Client: One methionine sits in the middle of the site on our target, the DUF2501 domain-containing protein from Sphingobium. I want to know what the surface around it asks of a binder. The structures here are computed models, and every gain or loss in binding is a prediction, not a measurement.
The target, possibly one domain of the full protein: MFRPILATSLILLAAGAGTAQLPSIVGMGADNAAGVLGYCVKNRLVDATSANAVLDKLNKKPGVKGSGAFKSGETGIIHAGKKDISLDSLKGDAKGKMCSMVLKQSASLL
The starting minibinder, 75 residues: QFLFFFSSPQELFEFLAELIELMLRKNGLKRLSEDDEADVRKLMSVLFDGNEELYREFARYFLERNGGRYPEIFQ

Predicted complex (target, then binder):
């Protein structure tokens, strides 16, 4: 199952960045992040004061409000690359933890 | 190309491990509840996206972090 990597073990490795690459983890753009933060505030899954401060700034970026990714974010869909995460499909602590992570990473998009 | 929640595999591993450990503490450190187990499996499916090597690295990381406990999460 890992025959190709023998070459290198690690060190490796073929990919382009030397160490393990995060192959399918892609972040969200400012538009999806803004929509998702709106979902999280509406569902009381993050502190509204902190989230709204970030949201107000994201919504001023061109192309954010009104995009398809913004609208899907408002319904709880996180665009994580080739696959999406539906916050509505999460039943317990994972939903709130994902909202907290989106808030944290959204602040870095400012 | 790295458009991320996570800037490295280590950040991803720490996020998932801390989430699972929180769930375990809420359930008395016995096992994940059915709902929490389903949530964890959904997240792992998306975040690892079929990367079996990265998934096995996370399983090893988690088990070492927890003294070999909870191997059933990775079955």

Consultant: That methionine is Met98, on a target helix. In the starting model, the binder's Phe5, Phe15 and Leu43 pack against it. The same target helix carries two charges: Asp93, which forms a salt bridge with the binder's Lys26, and Lys97, which lies against the binder's Phe15 and Leu19. Nearby, the target's Lys83 and Ile85 meet the binder's Val46. So greasy and charged patches sit side by side.

Client: The first round is Asp35Ser + Leu43Ile, both on the binder's second helix. What happens?

Consultant: Asp35 lies against the target's Lys91, and Leu43 packs on Ile85 and Met98. The pair is predicted to bind worse, so the starting design remains the incumbent. Ser35 hardly reaches Lys91, and Ile43 trades Ile85 for Leu90 while keeping Met98. Losing a negative charge beside Lys91 may contribute, but the two substitutions can't be separated.

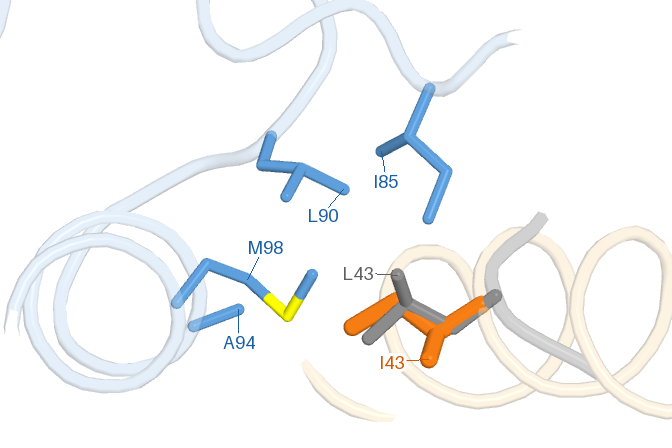
Close-up of Leu43Ile with target residues Ile85, Leu90, Ala94 and Met98; old side chain gray, new one orange, target blue. In every panel, a dashed line is a polar contact in that particular model; the discussion ignores those that don't recur across predictions.

Client: Next, Leu22Lys + Leu47Phe, on helices 1 and 2.

Consultant: Leu22 packs on the target's Asp93, an odd partner for a greasy side chain, while Leu47 only grazes Ile25. Predicted affinity is much higher with both changes, and this design becomes the incumbent. Lys22 now forms a salt bridge with Asp93, and Phe47 packs on Ile85 and Met98. Opposite charge and added aromatic surface are plausible reasons, but their shares are unknown. The pose also shifts, bringing the binder's Leu3 onto the target's Met28 and Gln105.

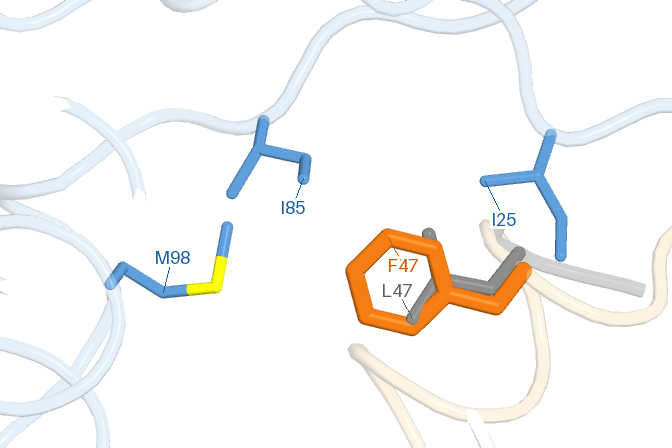
Close-up of Leu47Phe with target residues Ile25, Ile85 and Met98.

Client: Then Val46Ala + Asn51Glu?

Consultant: Val46, on helix 2, packs on the target's Lys83 and Ile85; Asn51, in the loop after it, lightly touches Pro23. By the score this pair is far inferior, and the incumbent stays. The model offers no reliable placement of the binder, so there are no new contacts to read. Alanine's smaller greasy surface could be part of it, but Glu51 changed too.

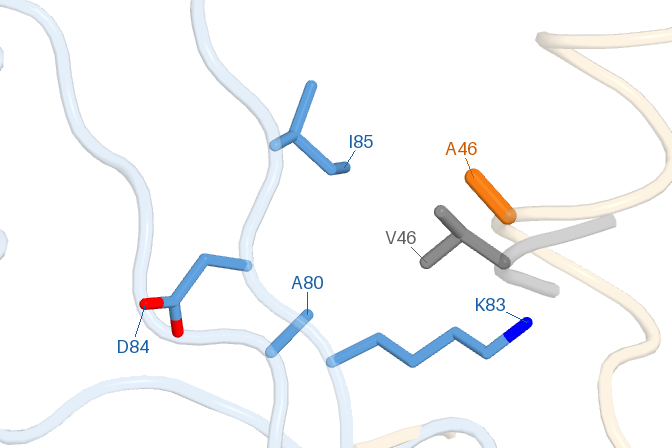
Close-up of Val46Ala, the variant laid onto the earlier design's pose, with target residues Ala80, Lys83, Asp84 and Ile85.

Client: The next round is a single substitution, Met23Gln, on helix 1.

Consultant: Met23 makes only light contact with the target's Asp93 and Ala94. The change is predicted to diminish binding, so the incumbent is kept. Gln23 touches the same two residues just as lightly. Around it, the binder's Glu18 loses its salt bridge with Lys97, and Leu19 and Lys22 no longer pack on Asp93. A polar side chain facing Ala94 may suit the spot less well.

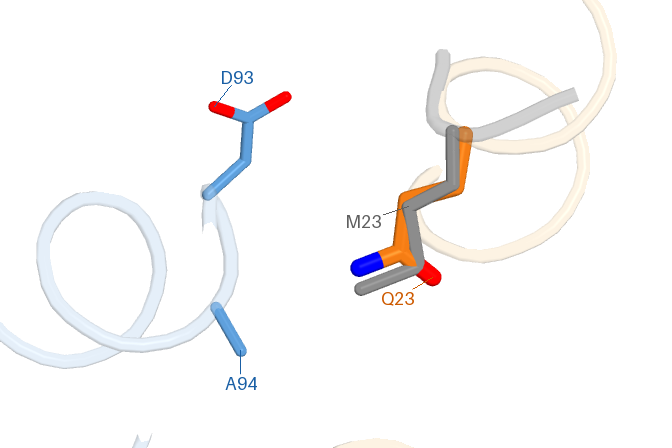
Close-up of Met23Gln with target residues Asp93 and Ala94.

Client: What about Phe15Tyr, also on helix 1?

Consultant: Phe15 packs on the target's Lys97, Met98 and Met101. Tyrosine is predicted to bind much worse, and the incumbent holds. Tyr15 does gain a hydrogen bond to the backbone of Lys97, but its packing on Met98 goes, and the binder's Lys22 loses its salt bridge with Asp93. The added polar group probably fits poorly among the methionines.

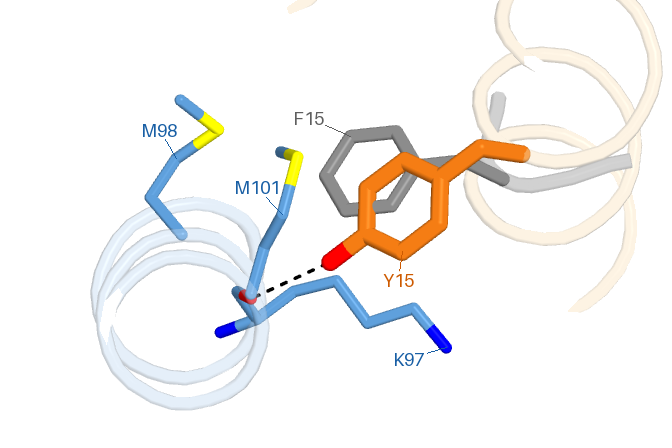
Close-up of Phe15Tyr with target residues Lys97, Met98 and Met101.

Client: Now Leu12Met + Leu19Arg, again on helix 1.

Consultant: Leu12 packs on the target's Ile25; Leu19 lies across Asp93, Ala94 and Lys97. Predicted affinity is far lower, and the incumbent is unchanged. No dependable pose comes out, so the new contacts are unknown. Arg19 would put a positive charge near Lys97, but also near Asp93, so the cause stays open.

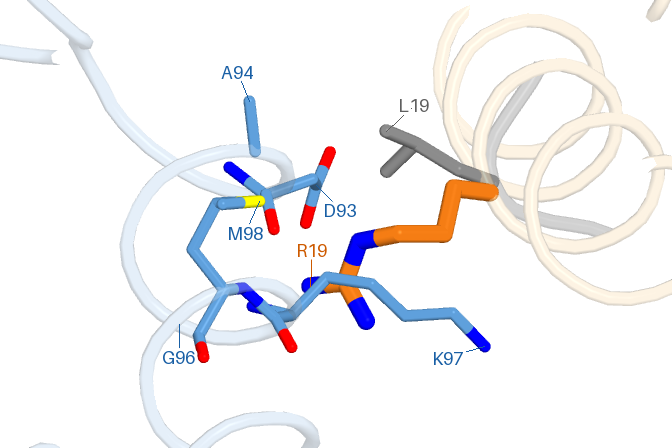
Close-up of Leu19Arg, the variant laid onto the earlier design's pose, with target residues Asp93, Ala94, Gly96, Lys97 and Met98.

Client: Phe4Leu comes next, on the binder's first strand.

Consultant: Phe4 touches the target's Ile25, Val26, Gly27 and Gln105, all lightly. By the score the two designs are about level, so the incumbent is retained. Leu4 packs more firmly on Ile25, and the binder's Phe47 picks up Val26. A smaller greasy side chain seems to serve as well here.

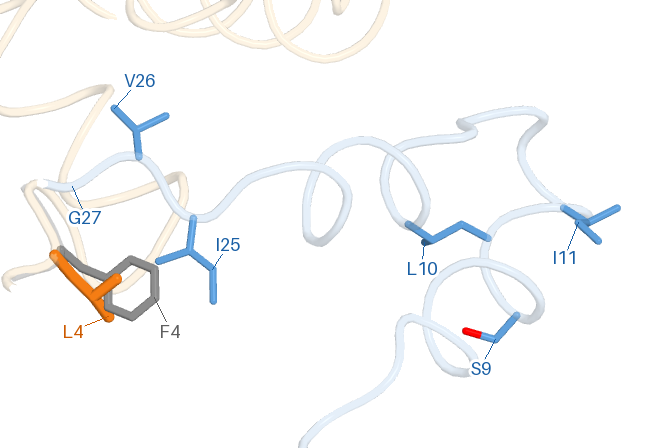
Close-up of Phe4Leu with target residues Ser9, Leu10, Ile11, Ile25, Val26 and Gly27.

Client: And Gln1Asn + Lys42Leu?

Consultant: Gln1, at the binder's start, brushes the target's Met28, Gly29 and Ala30. Lys42, on helix 2, hydrogen-bonds to the backbone of Ser89. Together the changes are predicted to bind worse, and the incumbent stands. Asn1 touches the same residues, while Leu42 grazes Ile85, Ser89 and Leu90 without the hydrogen bond. Losing that polar contact is a likely factor, though the round doesn't isolate it.

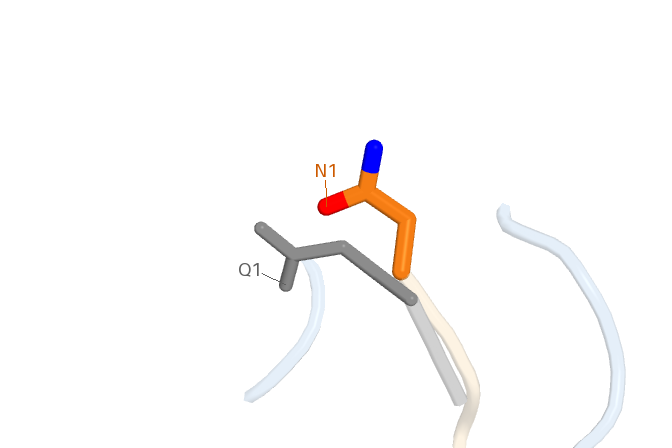
Close-up of Gln1Asn, with no target residue close enough to be drawn.

Client: Next is Leu3Arg + Met23Leu.

Consultant: Leu3, on strand 1, packs on the target's Met28, Gln105, Ser106 and Leu109, and its backbone pairs with that of Met28. Met23 lightly touches Asp93 and Ala94. The double change is inferior by the score, so the incumbent remains. The pose shifts: Arg3 only skims Gly29 and Ala30, whereas Leu23 packs on Asp93, Ala94 and Lys97. A charged side chain probably suits the greasy Met28 and Leu109 poorly, but Leu23 may matter as well.

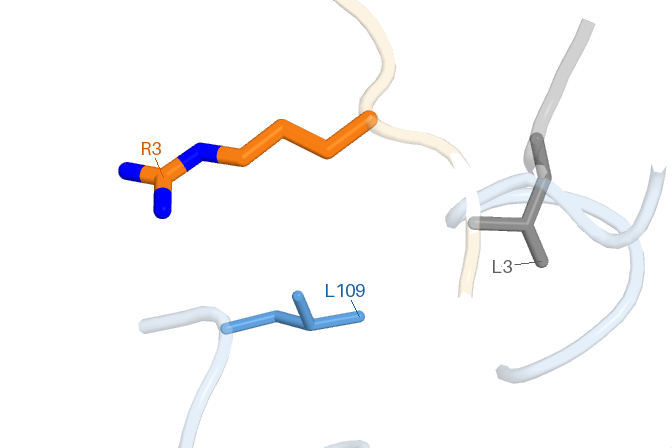
Close-up of Leu3Arg, the old binder laid onto the new pose, with target residue Leu109.

Client: Position 15 returns, with Phe15His.

Consultant: The incumbent's Phe15 still packs on the target's Lys97, Met98 and Met101. Histidine is predicted to weaken binding, and the incumbent stays in place. His15 hydrogen-bonds to Lys97 and keeps Met101 but, like Tyr15, loses Met98. Again, a more polar ring seems a poorer partner for this greasy patch.

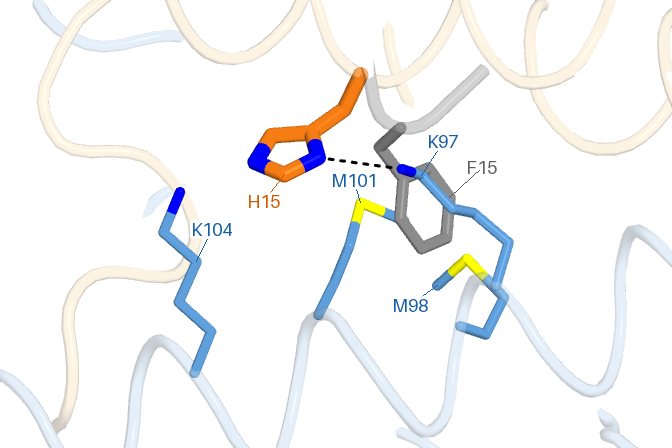
Close-up of Phe15His with target residues Lys97, Met98, Met101 and Lys104.

Client: Then Leu3Glu + Asp35Glu.

Consultant: Leu3 has the Met28 pairing and the packing already described; Asp35 packs on the target's Lys91. Predicted affinity is lower, and the incumbent is not replaced. Glu35 still packs on Lys91, but the pose shifts and Glu3 merely brushes Leu22 and Pro23. The lost greasy contact at position 3 is the likelier reason, though not a proven one.

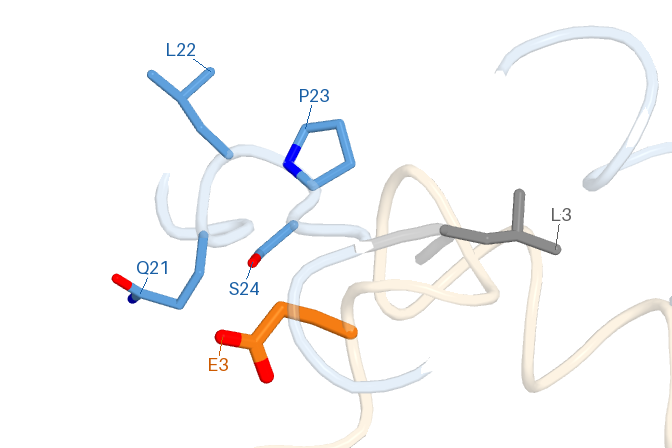
Close-up of Leu3Glu, the old binder laid onto the new pose, with target residues Gln21, Leu22, Pro23 and Ser24.

Client: How does Leu3Tyr + Phe47Gln fare?

Consultant: Here Leu3 changes alongside Phe47, which packs on the target's Ile85 and Met98. The result is predicted to bind far worse, so the incumbent carries on. The pose shifts, Tyr3 packs on Pro23 instead, and Gln47 has no lasting contact with the target. Swapping an aromatic side chain for a polar one beside Met98 may hurt, but position 3 is an equal suspect.

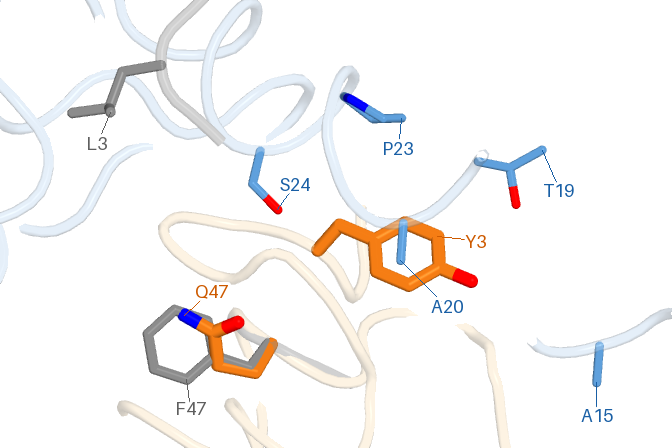
Close-up of Leu3Tyr + Phe47Gln, the old binder laid onto the new pose, with target residues Ala15, Thr19, Ala20, Pro23 and Ser24.

Client: Val46Phe is next, on its own.

Consultant: Val46 packs on the target's Lys83 and Ile85. Phenylalanine is predicted to boost binding, and the new design becomes the incumbent. Phe46 reaches Ala80, Lys83, Asp84, Ile85 and Met98, and its backbone hydrogen-bonds to Lys83. The larger greasy surface is the probable reason. Elsewhere, the binder's Asp35 gains a salt bridge with Lys91, while Leu43 gives up Ile85.

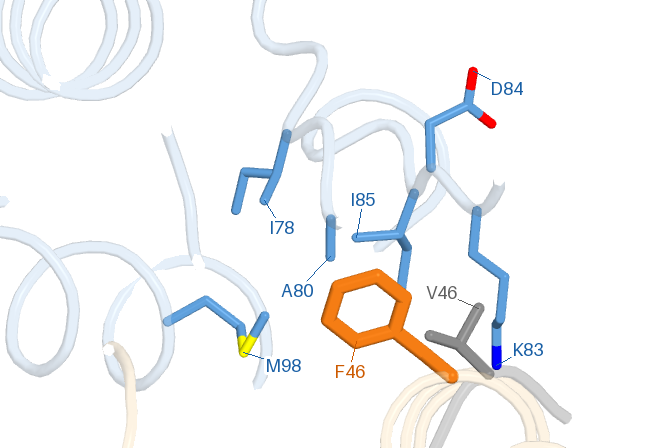
Close-up of Val46Phe with target residues Ile78, Ala80, Lys83, Asp84, Ile85 and Met98.

Client: Now Glu53Asp, on helix 3.

Consultant: Glu53 has no lasting contact with the target. The score barely separates the two designs, and the incumbent is kept. Asp53 makes no steady contact either, which fits a position away from the interface.

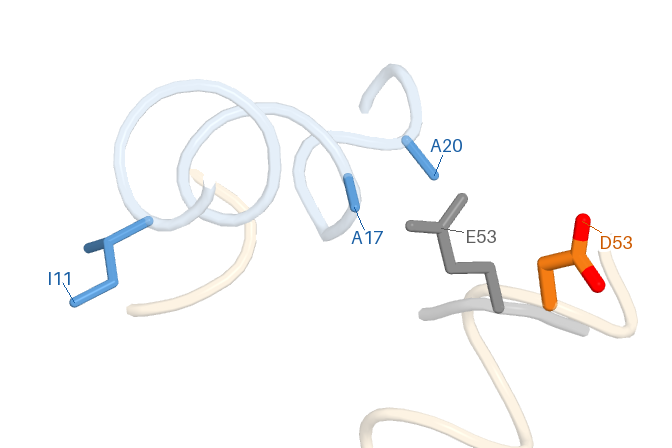
Close-up of Glu53Asp with target residues Ile11, Ala17 and Ala20.

Client: And Asp39Gln, on helix 2?

Consultant: Asp39 packs on the target's Leu90, Lys91 and Ala94, and its side chain hydrogen-bonds to the backbone of Lys91. Glutamine is predicted to diminish binding; the incumbent stays. Gln39 keeps all of those contacts, so they don't explain the drop. Loss of negative charge beside Lys91 is one possibility. Nearby, the binder's Met23, Lys26 and Asp35 each lose some packing.

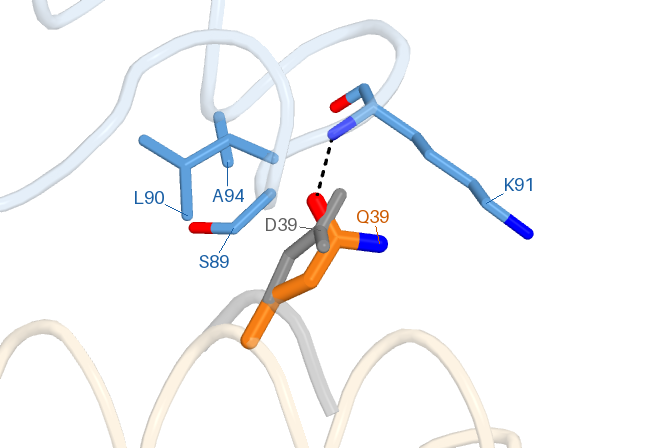
Close-up of Asp39Gln with target residues Ser89, Leu90, Lys91 and Ala94.

Client: Next, Phe47Leu + Arg56His.

Consultant: In this incumbent Phe47 packs on the target's Met98, while Arg56, on helix 3, has no steady contact. The pair is inferior by the score, and the incumbent survives. Leu47 loses its hold on Met98, and His56 touches nothing lasting. The smaller side chain at 47 is the likelier cause, though His56 isn't excluded.

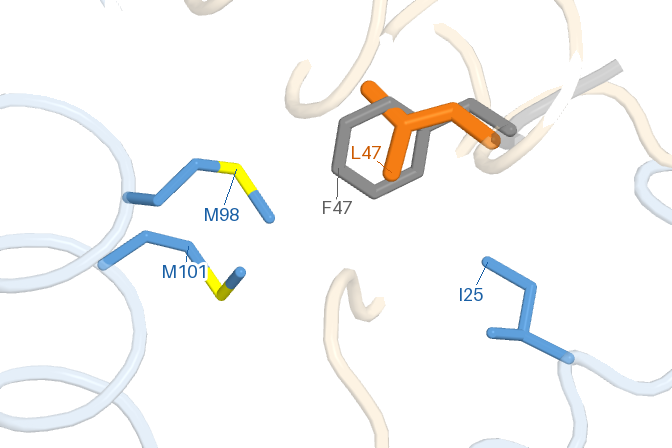
Close-up of Phe47Leu with target residues Ile25, Met98 and Met101.

Client: Back to position 4, with Phe4Val.

Consultant: Phe4 now only grazes the target's Gly27 and Gln105. Predicted affinity is essentially unchanged, and the incumbent is retained. Val4 touches those two and Ile25, all lightly. With so little contact before or after, a small effect is unsurprising.

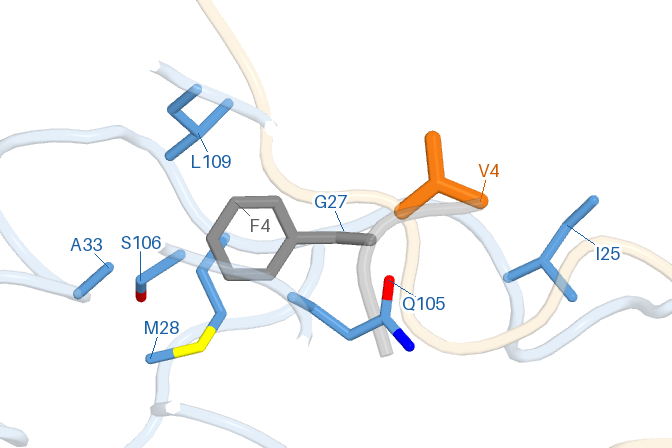
Close-up of Phe4Val with target residues Ile25, Gly27, Met28, Ala33, Gln105, Ser106 and Leu109.

Client: Then Phe4Leu + Ser45Glu.

Consultant: Phe4 is as just described; Ser45, on helix 2, makes a backbone hydrogen bond to the target's Lys83. The double change is predicted to bind better and becomes the incumbent. Leu4 packs on Ile25, and Glu45 stays lightly against Lys83 without that hydrogen bond. Opposite charge near Lys83 may help. Phe4Leu alone was about neutral in an earlier incumbent, which hints at Glu45 but doesn't settle it.

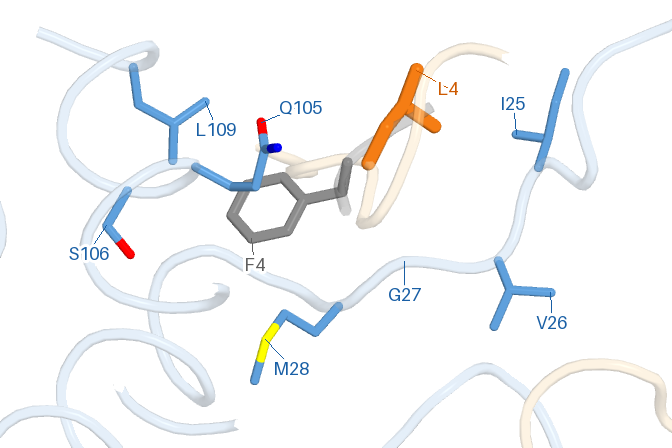
Close-up of Phe4Leu with target residues Ile25, Val26, Gly27, Met28, Gln105, Ser106 and Leu109.

Client: Which design is best overall?

Consultant: This last incumbent, predicted to bind far better than the start. It carries Phe4Leu, Leu22Lys, Ser45Glu, Val46Phe and Leu47Phe.
The final sequence: QFLLFFSSPQELFEFLAELIEKMLRKNGLKRLSEDDEADVRKLMEFFFDGNEELYREFARYFLERNGGRYPEIFQ

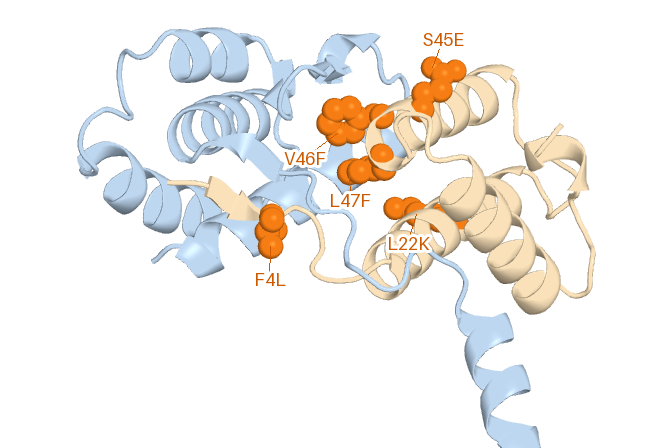
The whole final complex, target pale blue and binder pale orange, with the side chains that differ from the start as orange spheres.

Client: So what does this target want from a binder?

Consultant: The predictions favor greasy bulk around Met98. Phe15 is the clearest case, since tyrosine and histidine each do worse alone. Phenylalanine at 46 helps alone; at 47 it looks favorable, but every test there had a partner. Leu3 appears to want to stay greasy and modest in size, with the same caveat.

Charges should answer the target's own. Lys22 and Lys26 face Asp93, Asp35 faces Lys91, and Asp49 faces Lys83. Asp39 is better kept than made glutamine, and Lys42 probably earns its place at Ser89's backbone. Met23 is better left than made glutamine. Position 4 accepts phenylalanine, leucine or valine about equally, and 53 hardly matters.

What to avoid is polar groups against the methionines, even when they gain a hydrogen bond, and probably shrinking position 46 or charging positions 3 and 19. Those last cautions rest on paired substitutions, so they are leads to test singly.